The target is a cupin domain-containing protein from Kyrpidia.

Target sequence: MEHHRFQMAEELTRRVAQGGPARVIQLSLPAGRVLDKHRVDAHLLAFVLRGRVVFEAFEPGGGPLTLGPAEMIAVGPGVPHRVESLEDAVLALVLVPPRVGEK

Starting nanobody, numbered sequentially along the chain: QVQLQESGGGLVQAGGSLRLSCTASGRSISTYIMGWFRQAPGKDREFVAAISMTGGPLDNAGSVKGRFTISRDNAKNTVYLQMNSLKPEDTAVYYCAALRSGYVSSSSNYKYWGQGTQVTVSS

Structure prediction before any mutation:
């Protein structure tokens, strides 16, 4: 059993855990930080644990959308996205690789 | 509670410019995402632009991209819409609004609304 505590850090990303194929990363964003448009080759599940962000996925219905504590979004592999912190924010990111031979 | 009042509307020839202001009272808007919407006669209210609490533009309607610029001055409790290269199809009542939460382009997610200011663009 692994126990981890999410707490605002100076580093932007911190590897927290791995559960099988899934990686758990902490994202720490000081107020006004922008992570410009980028993409990852994994399913992205992003959970807001503290603070508020505005998140945009570049696909139909993908925002921009505000997210606060207890809110999450899911973005498919390769979909470009952007996030901006509206105040100091901590997110849990769960990255799940695409299954081999499946969408 | 937040009370919003738009100003700066009027009559302008096509190709001209106007600057709209939206001044808030009752409470600071420094903690709100702010947006501009417009409504032409006989049409639904449509999204124009939104700005983050920290002053970064968040989104623009495709029809106004490159021509309209949203900005804010939190010390004056004011949001601006600089409208350049105006076209007759920009004729509408313009509203400023404060976002509650959710999608910035959806009018149903906005908590406080101004009364609107008329912009008329003649050919």
């Amino acid at each position: 059993m692994e126990h981890h505590r999410f707490q605002m850090a100076e580093e932007l990303t911190r590897r927290v855990a791995q559960g099988g194929p899934a990686r758990v990363i902490q994202l720490s964003l000081p107020a006004g930080r922008v992570l410009d448009k980028h993409r990852v080759d994994a399913h992205l599940l992003a959970f807001v644990l503290r603070g508020r962000v505005v998140f945009e996925a570049f696909e139909p219905g993908g925002g921009p959308l505000t997210l606060g504590p207890a809110e999450m979004i899911a973005v498919g592999p390769g979909v470009p996205h952007r996030v901006e912190s509206l105040e100091d924010a901590v997110l849990a990111l769960v990255l799940v690789p695409p299954r081999v031979g499946e969408k | 509670q937040v009370q919003l009042q738009e100003s700066g509307g009027g009559l302008v020839q096509a190709g001209g410019s106007l600057r709209l202001s939206c001044t808030a009272s009752g409470r600071s808007i420094s903690t709100y995402i702010m947006g501009w919407f417009r409504q032409a006669p006989g049409k639904d209210r449509e999204f124009v632009a939104a700005i983050s609490m920290t002053g970064g533009p968040l989104d623009n309607a495709g029809s106004v991209k490159g021509r309209f610029t949203i900005s804010r001055d939190n010390a004056k409790n004011t949001v601006y819409l600089q409208m350049n290269s105006l076209k007759p199809e920009d004729t509408a009542v313009y509203y400023c609004a404060a976002l509650r939460s959710g999608y910035v382009s959806s009018s149903s997610n906005y908590k406080y609304w101004g009364q609107g200011t008329q912009v008329t663009v003649s050919s």

All structures and binding effects described here are inferred by computation, not observed in experiments.

## Round 1: L58->Y and L99->N

In the starting binder, L58 of CDR2 rests against target V54, while L99 of CDR3 only grazes target T66. Together, L58->Y and L99->N appear to impair predicted binding severely. The variant has no reliable docked structure. Both substitutions put polar groups where leucines were, but either could be responsible, and neither is kept.

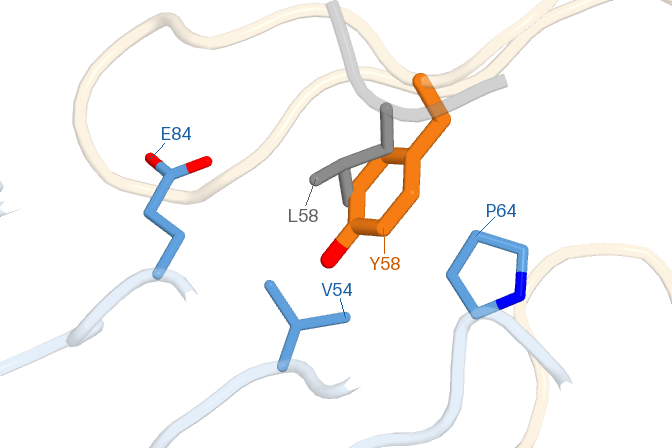
L58->Y beside target V54, P64 and E84, with the old side chain gray, the new one orange and target residues blue. Here and below, any dashes link polar atoms that lie close in one sampled model; a bond that most other predictions lack is treated as absent in the text.

## Round 2: S101->D

Binder S101, in CDR3, makes only glancing contact with target T66. With S101->D, predicted binding deteriorates versus the running best, still the starting design. No dependable binding mode emerges. A charged carboxylate may be costly to bring so near the interface, though the old contact is too slight to explain much. Serine stays.

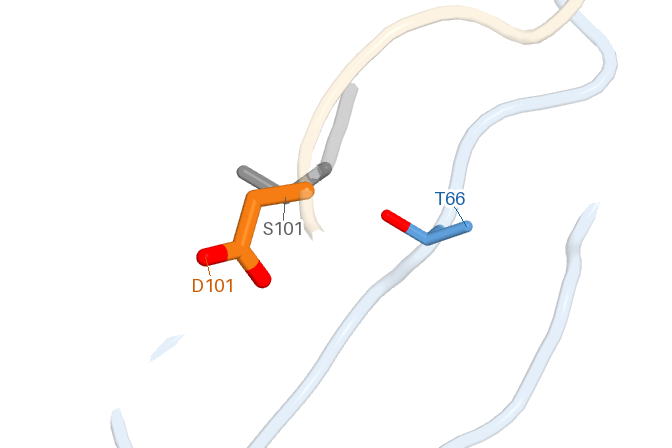
S101->D beside target T66.

## Round 3: M53->I and Y103->T

Binder M53, in CDR2, leans on L86 in a target loop. Binder Y103, in CDR3, covers target G63 and L65 and hydrogen-bonds to the backbone of target G61. If M53->I and Y103->T are made, the binder is expected to bind worse. The model cannot place this variant with confidence. Threonine lacks the reach of an aromatic ring and isoleucine branches close to the backbone, but their effects cannot be separated. Both are dropped.

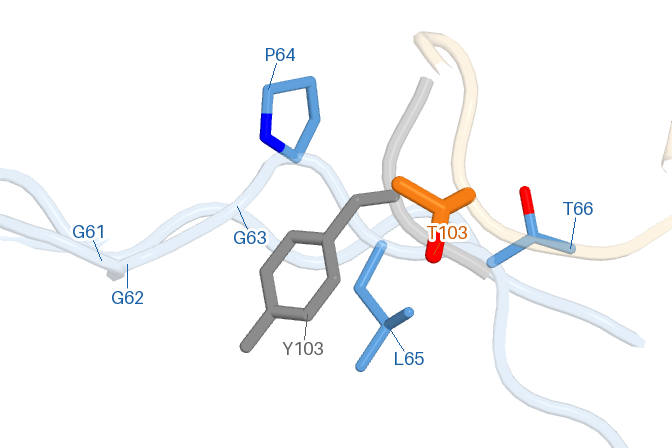
Y103->T beside the target stretch from G61 to T66.

## Round 4: G56->Y

Binder G56, in CDR2, has no side chain and no consistent contact with the target. The predicted effect of G56->Y on binding is strongly favorable. The new tyrosine lies against R82 on a target strand. Aromatic rings pair well with arginine's flat, positively charged end and its aliphatic stem, so the gain probably comes from covering previously unused surface. Y56 joins the running best.

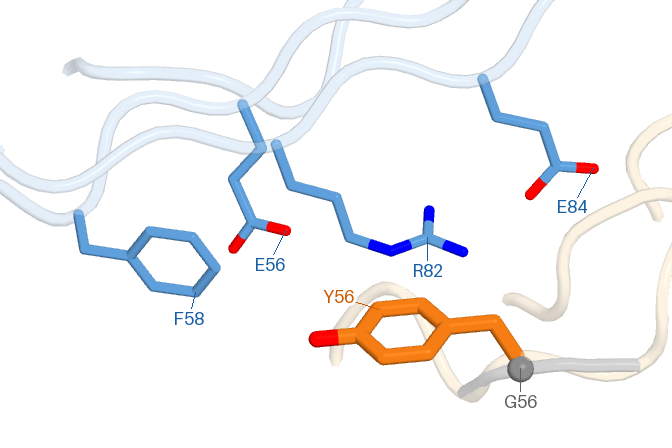
G56->Y near target E56, F58, R82 and E84.

## Round 5: V104->I

Consider V104->I in CDR3, where the binder's valine presses against target P64 and shares a main-chain hydrogen bond with it. Relative to the running best, predicted affinity is sharply lowered. No convincing complex is obtained. Isoleucine adds just one carbon, which suggests a snug site where extra bulk could push the paired backbones apart. Valine is retained.

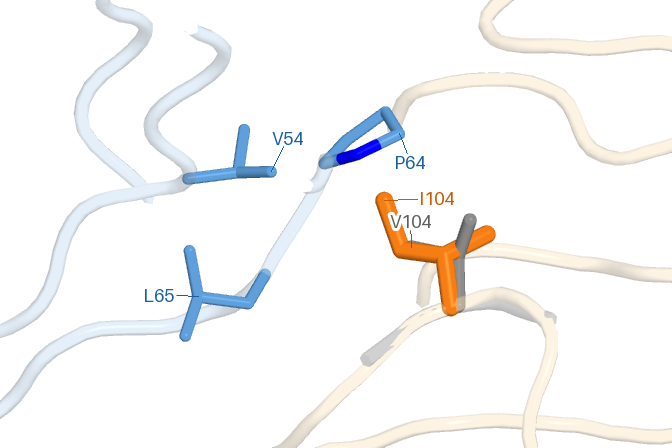
V104->I beside target V54, P64 and L65.

## Round 6: Y103->F

In the running best, binder Y103 lies across target G63 and L65, without its earlier hydrogen bond to G61. Y103->F, which removes the hydroxyl, appears to impair modelled binding. Phenylalanine touches the same two residues, so the contacts do not explain the loss. A slightly larger ring system with a polar group may suit this loop edge better. Tyrosine remains.

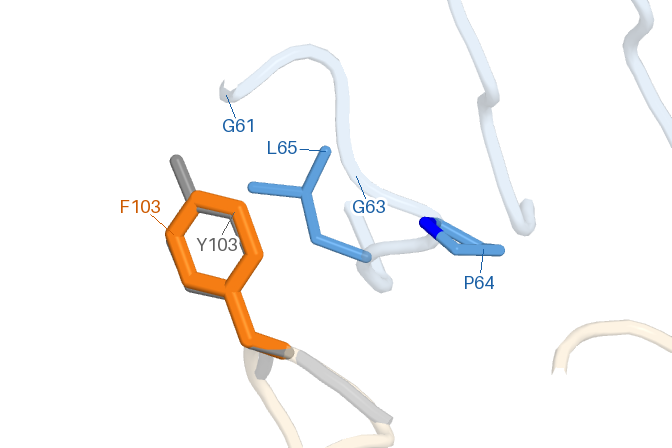
Y103->F beside target G61, G63, P64 and L65.

## Round 7: M53->S and Y56->K

Binder M53 contacts target L86, and binder Y56 contacts target R82. With M53->S and Y56->K, predicted binding deteriorates greatly versus the running best. The variant's position on the target is uncertain. Serine offers leucine little nonpolar surface, and lysine would bring a positive charge toward arginine. Either could contribute, and the pair is discarded.

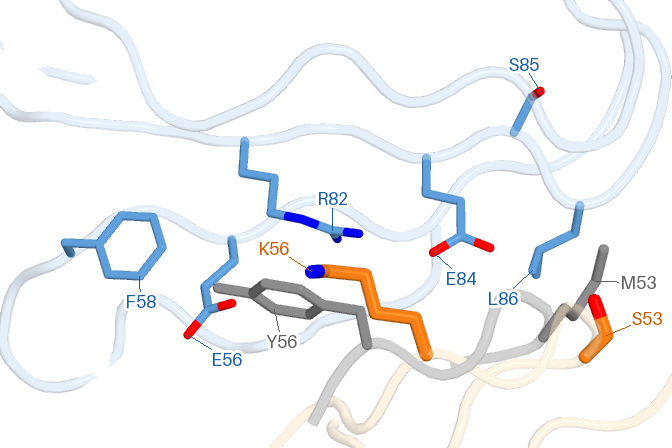
Y56->K and M53->S near target E56, F58, R82, E84 and L86.

## Round 8: M53->P

The flexible side chain of binder M53 still rests on target L86. If M53->P is made, the binder is predicted to bind better. Proline keeps the L86 contact and gains no new partner. Its ring restricts the backbone, so it may hold CDR2 in a suitable shape while still presenting a nonpolar face. P53 is carried forward.

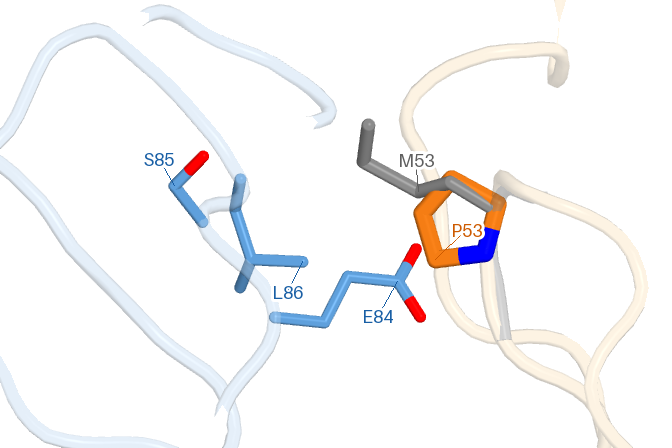
M53->P beside target E84, S85 and L86.

## Round 9: P53->L

P53->L replaces the binder's proline, which sits against target L86, with a larger nonpolar residue. The computed effect on binding is detrimental. Leucine still meets L86, and its backbone even forms a hydrogen bond to target E84. An added contact therefore need not mean a better design. As with methionine, the likely shortfall is the absence of proline's rigidity. P53 stays.

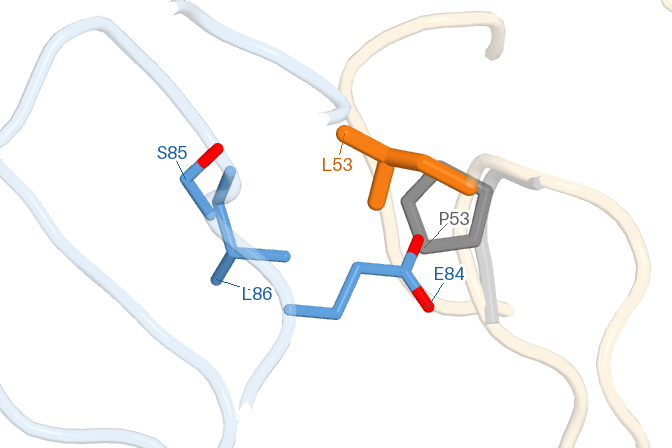
P53->L beside target E84, S85 and L86.

## Round 10: L58->I and Y103->M

Consider L58->I with Y103->M. Binder L58 now touches both V54 and P64 of the target, while binder Y103 covers target G63 and L65. Relative to the running best, expected affinity is much lowered. No trustworthy docked arrangement results. Both replacements are hydrophobic, so nonpolar character alone seems insufficient, though the loss could stem from the altered branching, the missing ring or both. Neither is adopted.

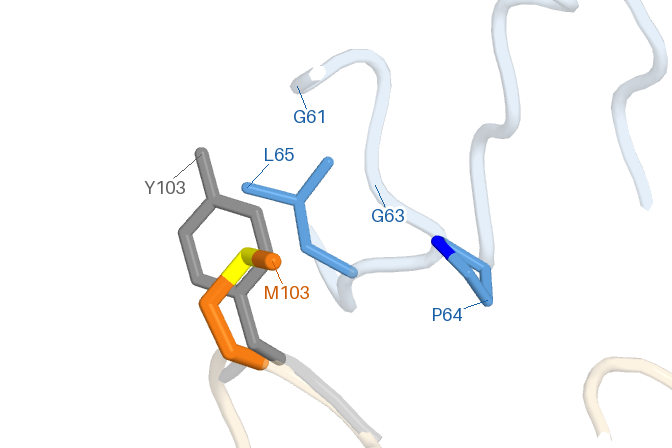
Y103->M beside target G61, G63, P64 and L65.

## Round 11: T54->S and V104->G

Binder T54, in CDR2, nestles against target G32 and E84 and hydrogen-bonds to E84 through both side chain and backbone. Binder V104 has side-chain and main-chain contacts with target P64. T54->S with V104->G appears to impair predicted binding drastically. The model finds no settled complex. Serine loses a methyl group, while glycine loses the whole side chain and loosens the backbone. This round alone cannot divide the blame, and the pair is rejected.

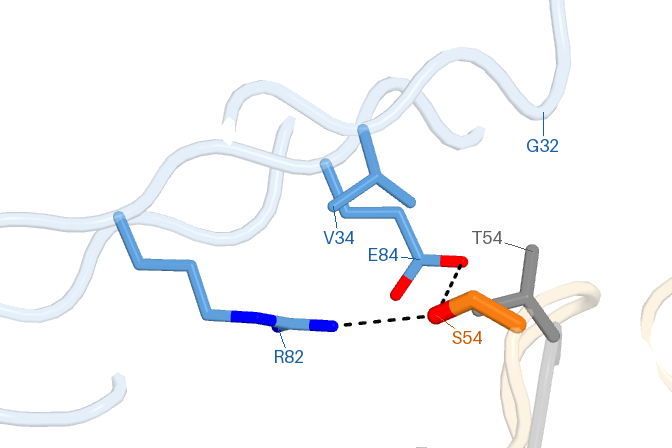
T54->S beside target G32, V34, R82 and E84.

## Round 12: L58->W and K111->R

Binder L58 sits on target V54 and P64, whereas binder K111, in CDR3, has no lasting target contact. With L58->W and K111->R, predicted binding improves over the running best. Tryptophan keeps both nonpolar contacts and adds a hydrogen bond to target E56, although binder D59 no longer touches target P64. Binder R111 still has no steady partner. An indole suits a nonpolar patch bordered by a carboxylate, making W58 the plausible contributor, but it is not tested alone. Both substitutions are carried forward.

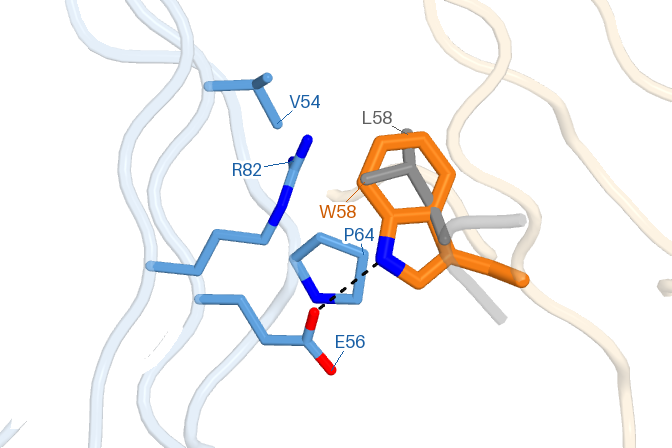
L58->W beside target V54, E56, P64 and R82.

## Round 13: Y103->W

Binder Y103 continues to cover target G63 and L65. If Y103->W is made, the binder is expected to bind about equally well. Tryptophan preserves both contacts and also reaches target G61. Like tyrosine, and unlike phenylalanine, it combines a broad ring with a polar group, which may be why it is tolerated. With no clear gain, the running best keeps tyrosine.

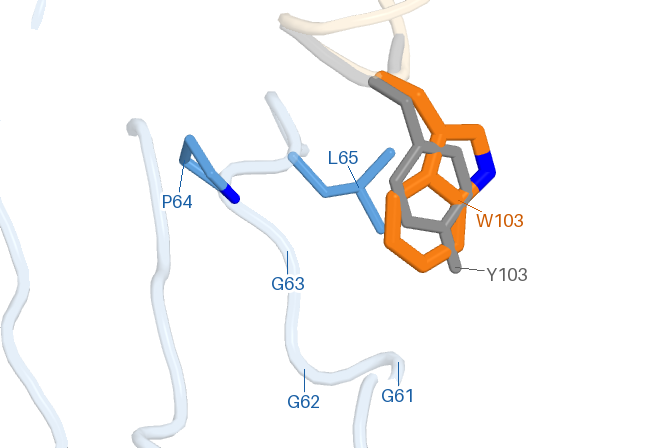
Y103->W beside the target stretch from G61 to L65.

## Round 14: L99->W

Binder L99 just brushes T66 on a target strand. The predicted effect of L99->W on binding is strongly detrimental. Tryptophan makes fuller contact with T66, so the contacts alone do not account for the decline. Its bulk may disturb the shape of CDR3 or crowd the neighboring backbone pairing. Leucine is kept.

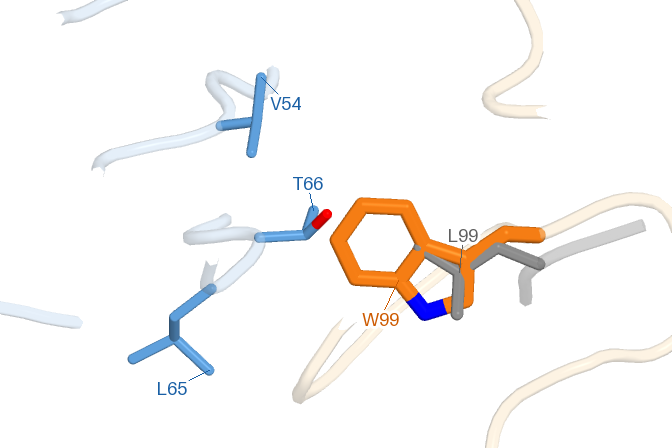
L99->W near target V54, L65 and T66.

## Round 15: T54->K and R100->P

Consider T54->K with R100->P. Binder T54 touches target G32 and hydrogen-bonds to target E84 by side chain and backbone, while the backbone of binder R100, in CDR3, bonds to target R52. Relative to the running best, modelled affinity is greatly lowered. Lysine keeps the packing and backbone bond and reaches target V34, but loses the side-chain bond to E84 despite its complementary charge. Proline retains the bond to R52, yet may strain CDR3. Either could cause the loss, and both are set aside.

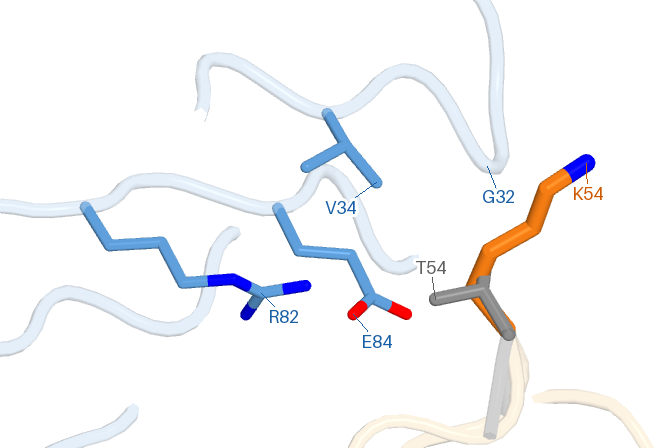
T54->K beside target G32, V34, R82 and E84.

## Round 16: G102->V

Binder G102, in CDR3, makes two hydrogen bonds through its backbone to target T66, one of them to the target's main chain. G102->V appears to impair predicted binding markedly. Both bonds survive, so lost contacts are not the explanation. Glycine allows close approach and backbone angles that are difficult for a branched residue, and valine probably introduces strain. Glycine stays.

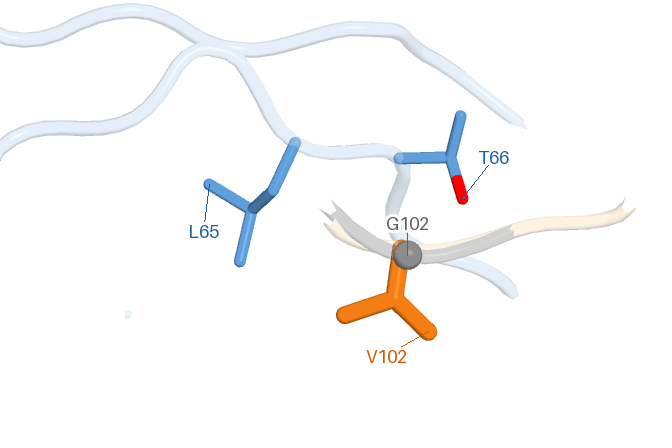
G102->V beside target L65 and T66.

## Round 17: T54->S

Binder T54 fits against target G32 and E84, with two hydrogen bonds to E84. With T54->S alone, predicted binding holds roughly steady versus the running best. Serine keeps both bonds but gives up the packing, suggesting that the hydroxyl matters more than the methyl group. This also points to V104->G as the likelier cause of the loss in round 11, although the running best has changed since then. Threonine is retained.

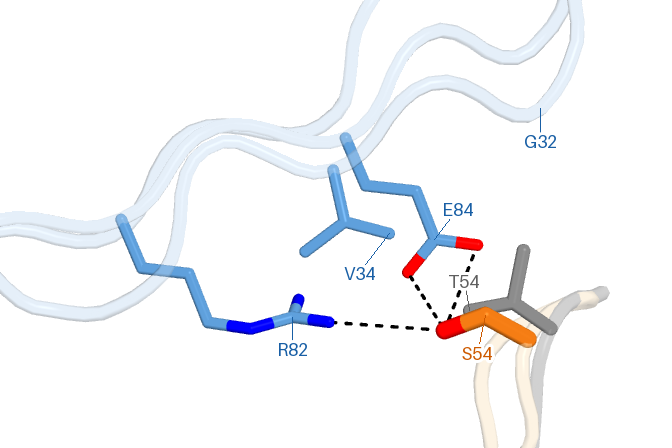
T54->S beside target G32, V34, R82 and E84.

## What the predictions favor

The best design overall comes from round 12 and carries M53->P, G56->Y, L58->W and K111->R. It has a confidently modelled interface and is predicted to bind far better than the starting nanobody.

Final sequence: QVQLQESGGGLVQAGGSLRLSCTASGRSISTYIMGWFRQAPGKDREFVAAISPTGYPWDNAGSVKGRFTISRDNAKNTVYLQMNSLKPEDTAVYYCAALRSGYVSSSSNYRYWGQGTQVTVSS

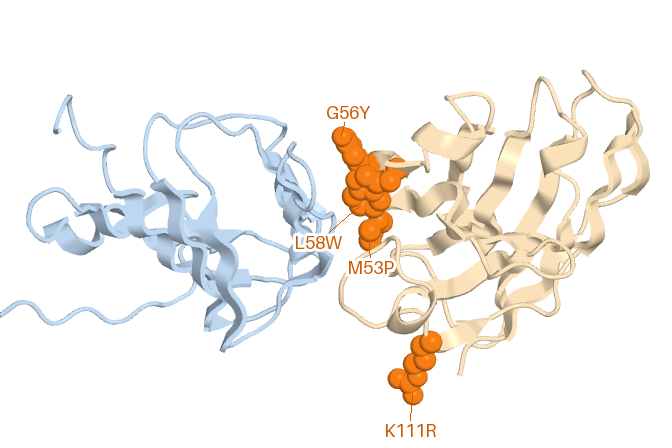
The final complex, with the target pale blue, the binder pale orange and side chains that differ from the start as orange spheres.

In CDR2, the predictions favor small hydroxyl residues at binder positions 52 and 54 to hydrogen-bond with target E84, with proline between them against target L86. Binder position 56 benefits from tyrosine on target R82. The favored design has tryptophan at 58, covering target V54 and P64 and bonding to E56. Binder I33, in CDR1 and never varied, adds nonpolar contact with target V54 and L86.

In CDR3, the predictions favor a close backbone fit: binder R100 bonds to target R52, G102 to T66 and V104 to P64. Binder position 102 is best left as glycine and 104 as valine, while 103 takes tyrosine or tryptophan over target G63 and L65. The changes to avoid are added bulk at binder positions 99, 102 and 104, aspartate at 101, phenylalanine at 103 and flexible replacements for proline at 53. Extra contacts are no guarantee of a predicted gain, especially where they may disturb the shape of a loop.